Sequence edits in a nanobody against a PAAR repeat protein

The starting design is a nanobody that sits against the strands and loops of its target, a PAAR repeat-containing protein from Burkholderiaceae. Nothing here is assayed; every structure and effect on binding is a model's prediction.

Target sequence: MKRFDIVKGDTTTAGGVVQRGDSGDLLNGREQAYENDPVMCPACGSVGVIKCDGPRHSMTGPDGRQAALSDDLCICKCEPHPKLIASQSTSYTEV

Starting design: EVQLVESGGGVVQPGGSLRLSCAASGFTVSENAMYWYRQAAGIERELIASIFDDGDTYYVDSVKGRFTISRDNSENTMYLQMNSLRAEDTGLYYCAAVDLERLYSNGRPPDLYWGQGTLVTVSS

The two are predicted to dock like this:
């Protein structure tokens, strides 16, 4: 199954927004996101963090953090935790 | 010690404008993530706007196009310009901040630093 790369500006299933990625790792001009990157979640009013979840090939950025993929979790106050939604379908990992 | 102090709240008529300030000490506004929250009576605080260290901003739909978050690095102060105010904008407005180093260090949602709040009342 395909899991797509996540970039700054991508949303969550609860309307959250990935607010930052790594400025040194661009995908089509947008910063790629990694585990622990901040996600603002207006549904619960908290600032969450990306938690990598599910099958993947290990892929780390310059600072050693794991690259985020579609359906990774936004760890915020929401129950259940929202999932990340990729805005693009050209860059992915087949797992 | 981190301190955030809000000011600029007051009473305004519908359609009016106010500018809120959040003066920070103990950390640098331009190097961290900062947020505006509001709390209407009987409701939990809601996040309404954010500005990150790179200057990117986000607004919830209910304030998009009416509110503008900004900052002045020389005064170490964040602002919220509120235009076209409505009765439903009435509430306590809080600034909040997250230390980006702490965001990455524990892998859990960060604890926020909070100001005391400034009251905005929109009524005729």
């Amino acid at each position: 199954m395909k899991r797509f790369d996540i970039v700054k500006g991508d949303t969550t299933t609860a309307g959250g927004v990935v607010q930052r990625g790594d400025s040194g790792d661009l995908l089509n001009g947008r910063e790629q996101a990694y585990e622990n990157d901040p996600v603002m979640c207006p549904a619960c009013g908290s600032v969450g963090v990306i938690k990598c979840d599910g099958p993947r090939h290990s892929m780390t950025g310059p600072d050693g953090r794991q690259a985020a993929l579609s359906d990774d979790l936004c760890i915020c106050k929401c129950e259940p935790h929202p999932k990340l939604i990729a805005s693009q379908s050209t860059s992915y990992t087949e797992v | 010690e981190v301190q955030l102090v809000e000011s600029g709240g007051g009473v305004v008529q519908p359609g009016g404008s106010l500018r809120l300030s959040c003066a920070a000490s103990g950390f640098t506004v331009s190097e961290n993530a900062m947020y505006w929250y509001r709390q209407a009576a009987g409701i939990e605080r809601e996040l309404i706007a954010s500005i990150f260290d790179d200057g990117d901003t986000y607004y919830v739909d209910s304030v998009k196009g009416r509110f503008t978050i900004s900052r002045d690095n020389s005064e170490n102060t964040m602002y919220l310009q509120m235009n076209s105010l409505r009765a439903e904008d009435t509430g306590l407005y809080y600034c909040a901040a997250v230390d980006l180093e702490r965001l990455y260090s524990n892998g859990r949602p960060p604890d926020l630093y909070w100001g005391q709040g400034t009251l905005v009342t929109v009524s005729s």

Numbering is sequential along each chain, not by an antibody scheme. The binder's CDR2 loop lays aromatic rings on target V17, Q19, R20, P38 and M40, and forms salt bridges with target K8 and R20. CDR3 rests on target P38, V47, V49 and C76. Binder Y35 in CDR1 meets target V47, while framework Y37 hydrogen-bonds to the backbone of target G45.

Trial 1. Problem: Binder S50 hydrogen-bonds to target Q19. With S to Q at position 50, which way does binding move? Solution: Downward; predicted binding deteriorates. No reliable pose emerges, but glutamine may be too long to reproduce serine's bond.

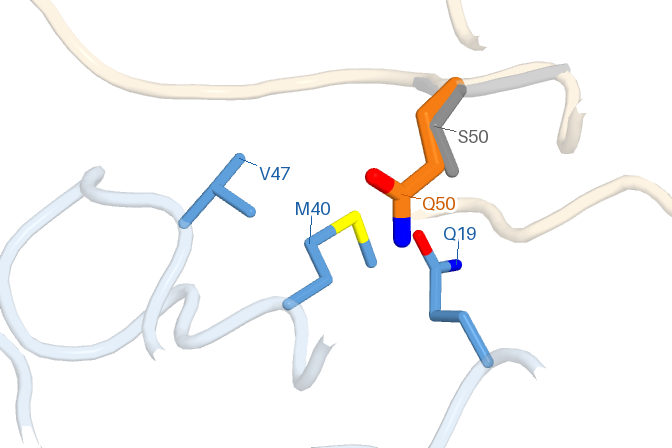
S to Q at position 50, overlaid on the earlier pose, with the old side chain gray, the new one orange, and target Q19, M40 and V47 blue. These views use one predicted model apiece and draw its polar contacts as dashes; the text counts only contacts that most of the models share.

Trial 2. Problem: Binder D53 forms a salt bridge with target R20. What does S in its place, D to S at position 53, do to affinity? Solution: It lowers predicted affinity sharply. The new contacts are uncertain, though losing the charge opposite arginine is a likely cause.

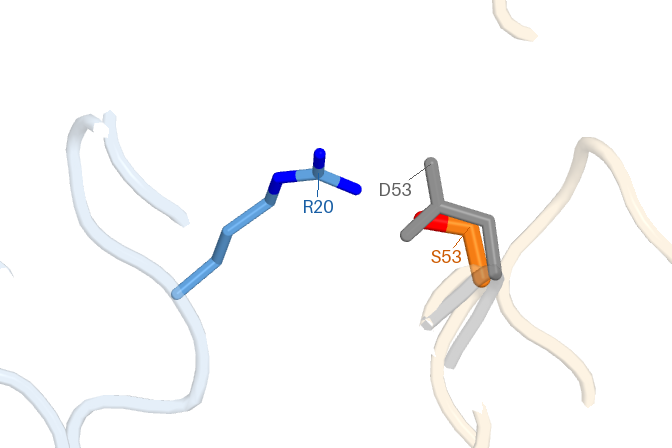
D to S at position 53, overlaid on the earlier pose beside target R20.

Trial 3. Problem: Binder Y58 lies against target V17 and M40. Would you expect Y to V at position 58 to destabilise the complex? Solution: Yes, the complex is predicted to be less stable. Its geometry is unresolved, but valine probably cannot span the surface the ring covers.

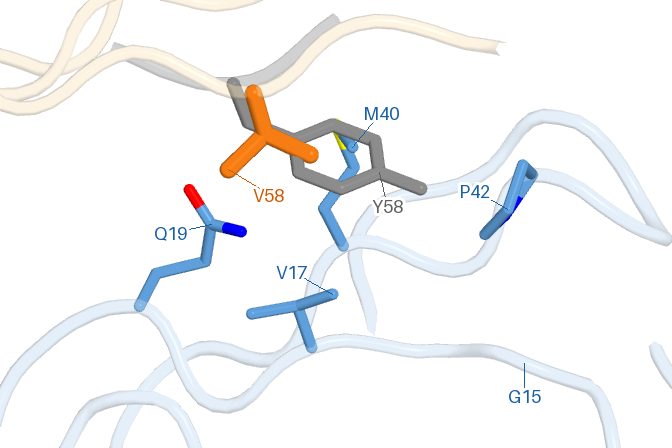
Y to V at position 58, with target V17, Q19 and M40.

Trial 4. Problem: Return to binder D53, paired with target R20. Which direction does binding take with D to L at position 53? Solution: Downward; modelled binding weakens. Leucine cannot be placed reliably, and its similar shape presumably cannot replace aspartate's charge.

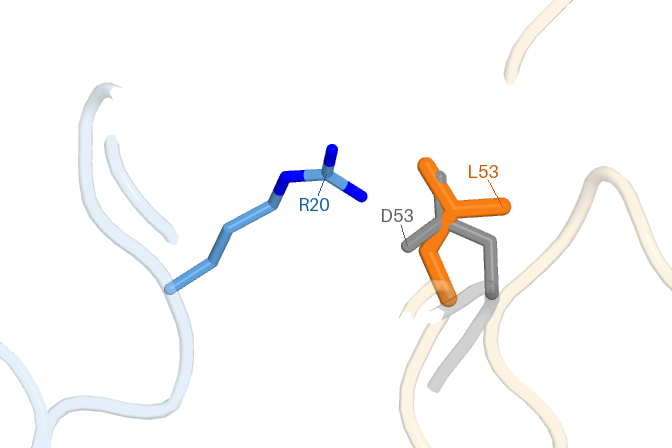
D to L at position 53, laid onto the earlier pose near target R20.

Trial 5. Problem: Binder S50 offers a hydroxyl to target Q19. What does S to T at position 50 do to affinity? Solution: It lowers computed affinity, and leaves the pose uncertain. Threonine keeps the hydroxyl, so its extra methyl may crowd a site that also disfavors glutamine.

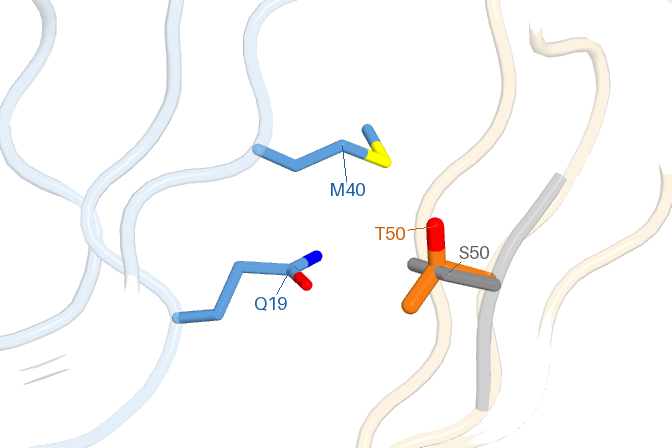
S to T at position 50, overlaid on the earlier pose with target Q19 and M40.

Trial 6. Problem: Binder F52 rests on target Q19, R20 and P38. Would F to E at position 52 destabilise the complex? Solution: Yes, predicted stability falls. Without a dependable structure, we can only infer that an acid near the arginine fails to repay the lost ring packing.

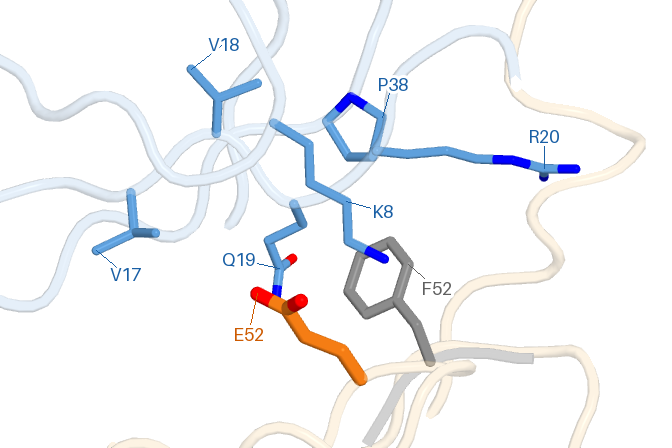
F to E at position 52, with target Q19, R20 and P38.

Trial 7. Problem: Binder Y58 covers target V17 and M40, while binder Y104 grazes target N36. Which way does binding go with Y to V at position 58 plus Y to K at position 104? Solution: Downward, by prediction. The contacts are unclear, but the valine edit loses on its own and could account for this.

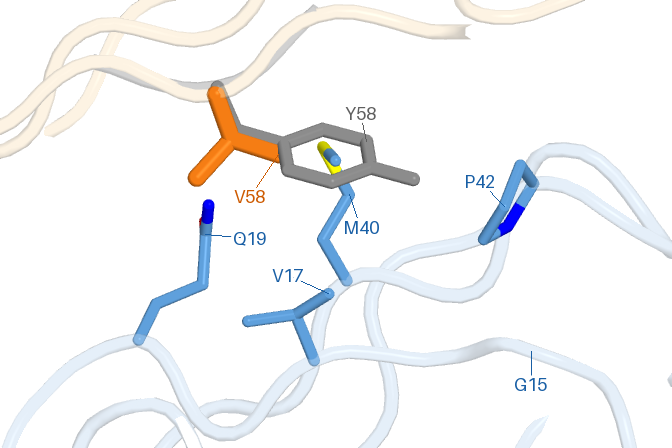
Y to V at position 58, laid onto the earlier pose near target V17 and M40.

Trial 8. Problem: Binder P109, in CDR3, sits against target C76. What does P to E at position 109 do to affinity? Solution: It greatly lowers predicted affinity. No trustworthy pose results; glutamate may loosen the loop or bring charge onto a nonpolar patch.

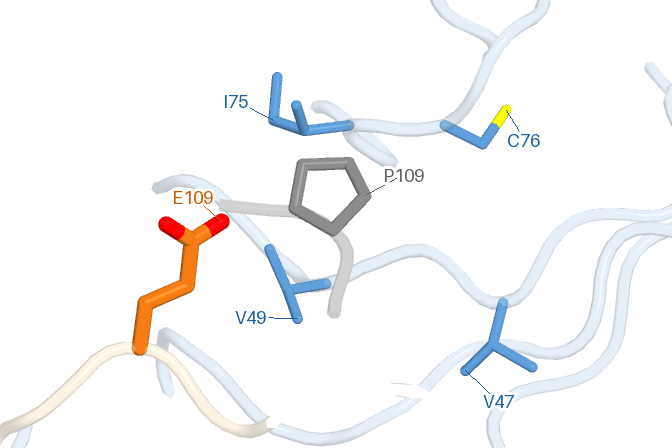
P to E at position 109, overlaid on the earlier pose with target V49, I75 and C76.

Trial 9. Problem: Binder D53 pairs its charge with target R20. Would you expect D to E at position 53 to destabilise the complex? Solution: Yes, the modelled complex is less stable. Its arrangement is uncertain, but since the charge is preserved, side-chain length seems to matter too.

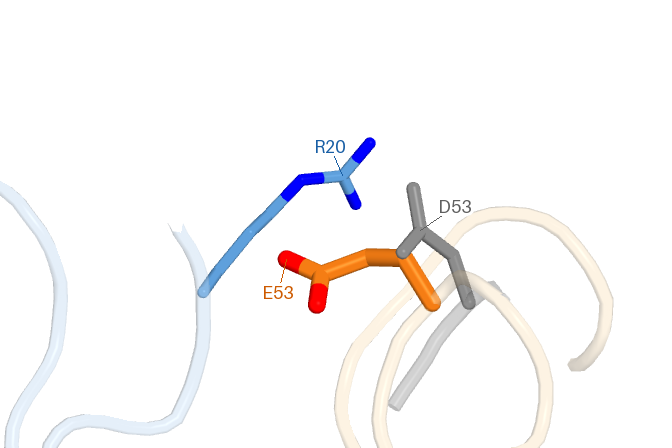
D to E at position 53, overlaid on the earlier pose beside target R20.

Trial 10. Problem: Consider the same bridge to target R20. Where does D to V at position 53 send binding? Solution: Steeply downward, the model predicts. Valine has no settled placement; it lacks the charge, and its branching may also strain the loop.

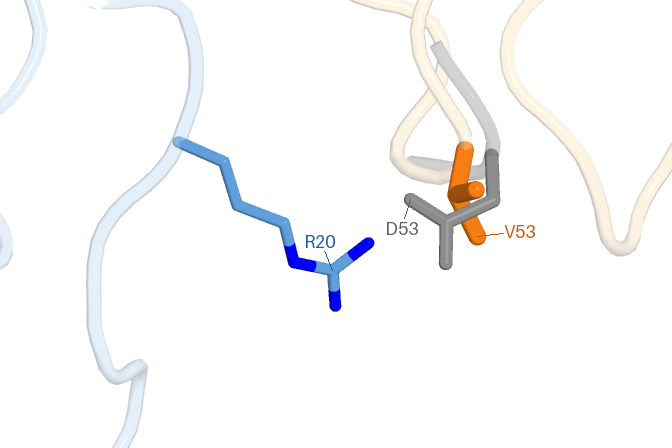
D to V at position 53, laid onto the earlier pose near target R20.

Trial 11. Problem: Binder S50 bonds to target Q19, and binder Y104 brushes target N36. What do S to T at position 50 and Y to K at position 104 do to affinity? Solution: They lower predicted affinity greatly, with no clear pose. The loss exceeds that of threonine alone, suggesting that lysine adds a cost in this pairing.

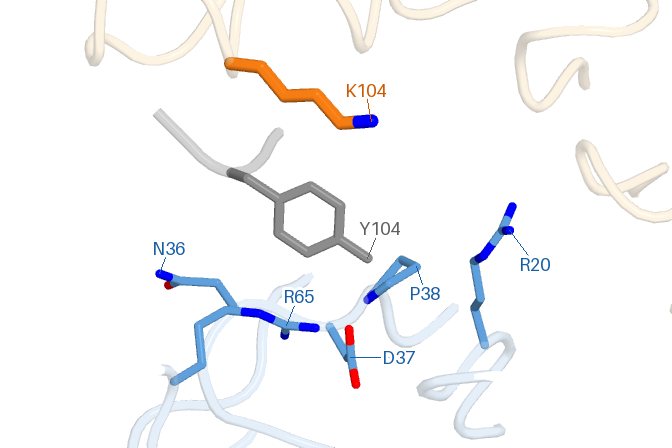
Y to K at position 104, overlaid on the earlier pose with target R20, N36 and P38.

Trial 12. Problem: Binder L103, in CDR3, presses on target P38 and V49. Would L to V at position 103 destabilise the complex? Solution: No, the complex is predicted to be stabilised. Valine only skims target N36 and V49, but binder Y104 now settles on target R20 and P38. The shorter side chain may give its neighbor room. This edit enters the working design.

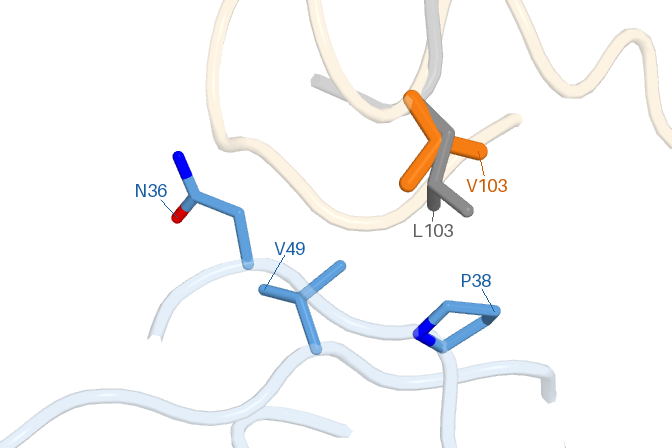
L to V at position 103, with target N36, P38 and V49.

Trial 13. Problem: In the working design, Y58 meets target V17 and M40, and P109 meets target V49 and I75. Which way does binding move with Y to F at position 58 and P to L at position 109? Solution: Downward; computed binding deteriorates severely. The pose is unreliable, and either the missing hydroxyl or the loss of proline's rigidity could be responsible. Neither edit is kept.

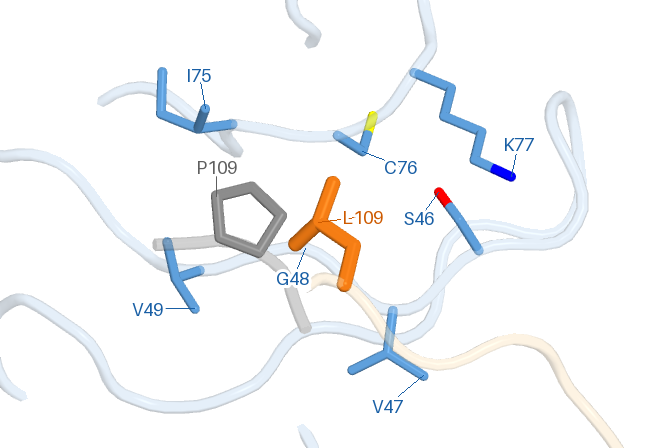
P to L at position 109, with target V49, I75 and C76.

Trial 14. Problem: Binder R108, in CDR3, makes glancing contact with target V49. What does R to G at position 108 do to affinity? Solution: It raises predicted affinity. Glycine has the same faint contact, and binder Y104 loses its packing against target P38, so the contacts do not explain the gain. Perhaps glycine lets the loop turn more easily. The working design now carries V103 and G108.

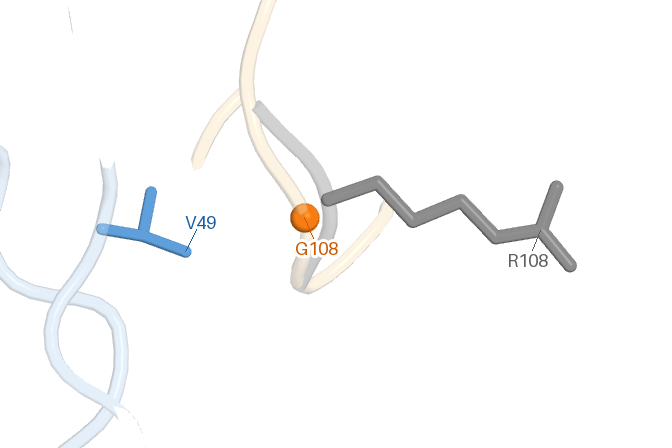
R to G at position 108, with target V49.

Trial 15. Problem: Binder F52 covers target Q19, R20 and P38. Would you expect F to Y at position 52 to destabilise the complex? Solution: Yes, predicted stability drops sharply. Tyrosine touches the same residues, so the contacts offer no explanation; its hydroxyl may lack a partner in this pose. The working design is unchanged.

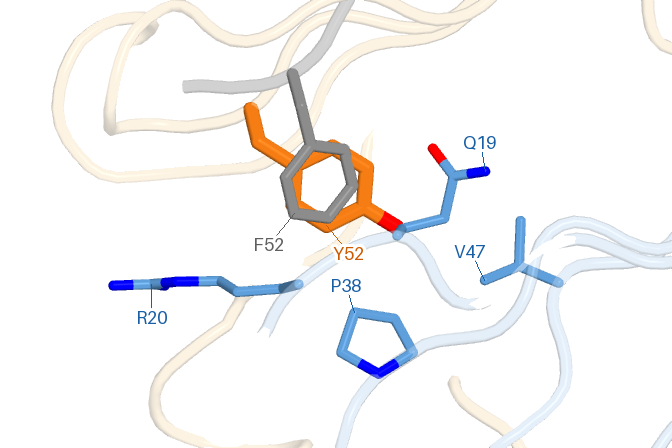
F to Y at position 52, with target Q19, R20, P38 and V47.

Trial 16. Problem: Binder F52 lies on target Q19, R20 and P38, and binder P110 on target V47. Which direction does binding take with F to Y at position 52 plus P to A at position 110? Solution: Upward; predicted binding improves. The pose shifts, and Y52 keeps the ring's packing while hydrogen-bonding to target Q19. A110 forms a backbone-to-backbone hydrogen bond with target V47, plausibly because alanine has the amide hydrogen that proline lacks. Binder D54 and D56 gain salt bridges to target R20. Binder Y35 gives up a bond to target Q19 and packing on target V47, while binder Y37 trades its bond to target G45 for packing on target M40. Since tyrosine alone fares badly, alanine seems to permit a pose that suits it, though alanine is never tried alone. Both edits are kept.

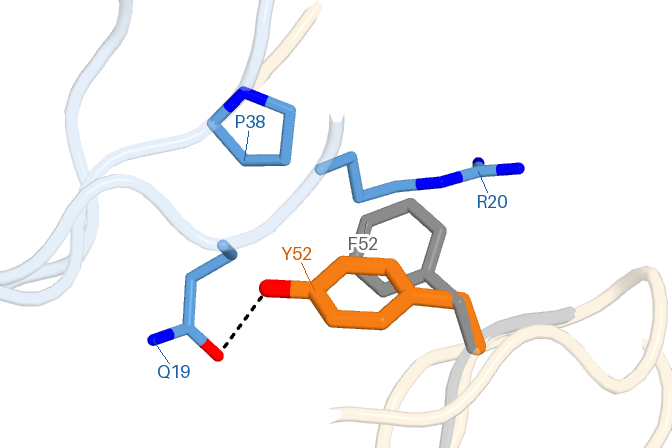
F to Y at position 52, with the old binder laid onto the new pose beside target Q19, R20 and P38.

The best design overall carries Y52, V103, G108 and A110, and is predicted to bind far better than the start, with a confidently modelled interface.

Final design: EVQLVESGGGVVQPGGSLRLSCAASGFTVSENAMYWYRQAAGIERELIASIYDDGDTYYVDSVKGRFTISRDNSENTMYLQMNSLRAEDTGLYYCAAVDLERVYSNGGPADLYWGQGTLVTVSS

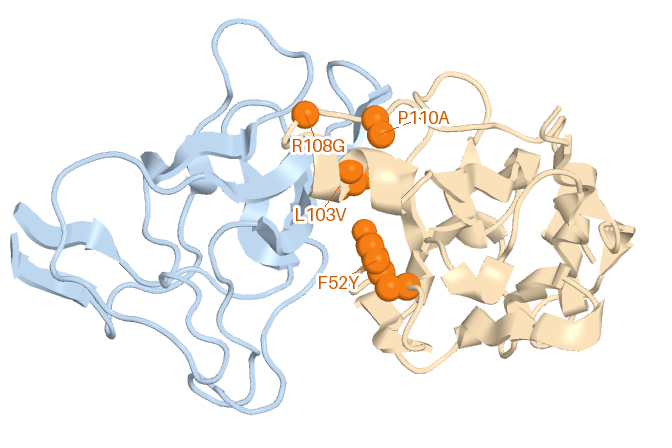
The whole final complex, with the target pale blue, the binder pale orange, and side chains that differ from the start as orange spheres.

What does this target want? The predictions favor an acidic CDR2 facing target R20 and K8, with aspartate at binder position 53 preferred over every replacement tried. They favor a small serine at 50 for target Q19, and aromatic rings at 52 and 58 over target P38 and V17. In the final pose, binder Y35, Y37, L47 and L112 gather on target M40, and binder D111 pairs with target K77, although no trial tests these positions.

In CDR3, the predictions favor compact valine at 103, glycine at 108, proline at 109 against target C76 and K77, and, alongside Y52, alanine at 110 bonding to the target's strand at V47. They argue against larger side chains at 50, removing either CDR2 ring, replacing D53 or P109, and placing tyrosine at 52 while proline remains at 110.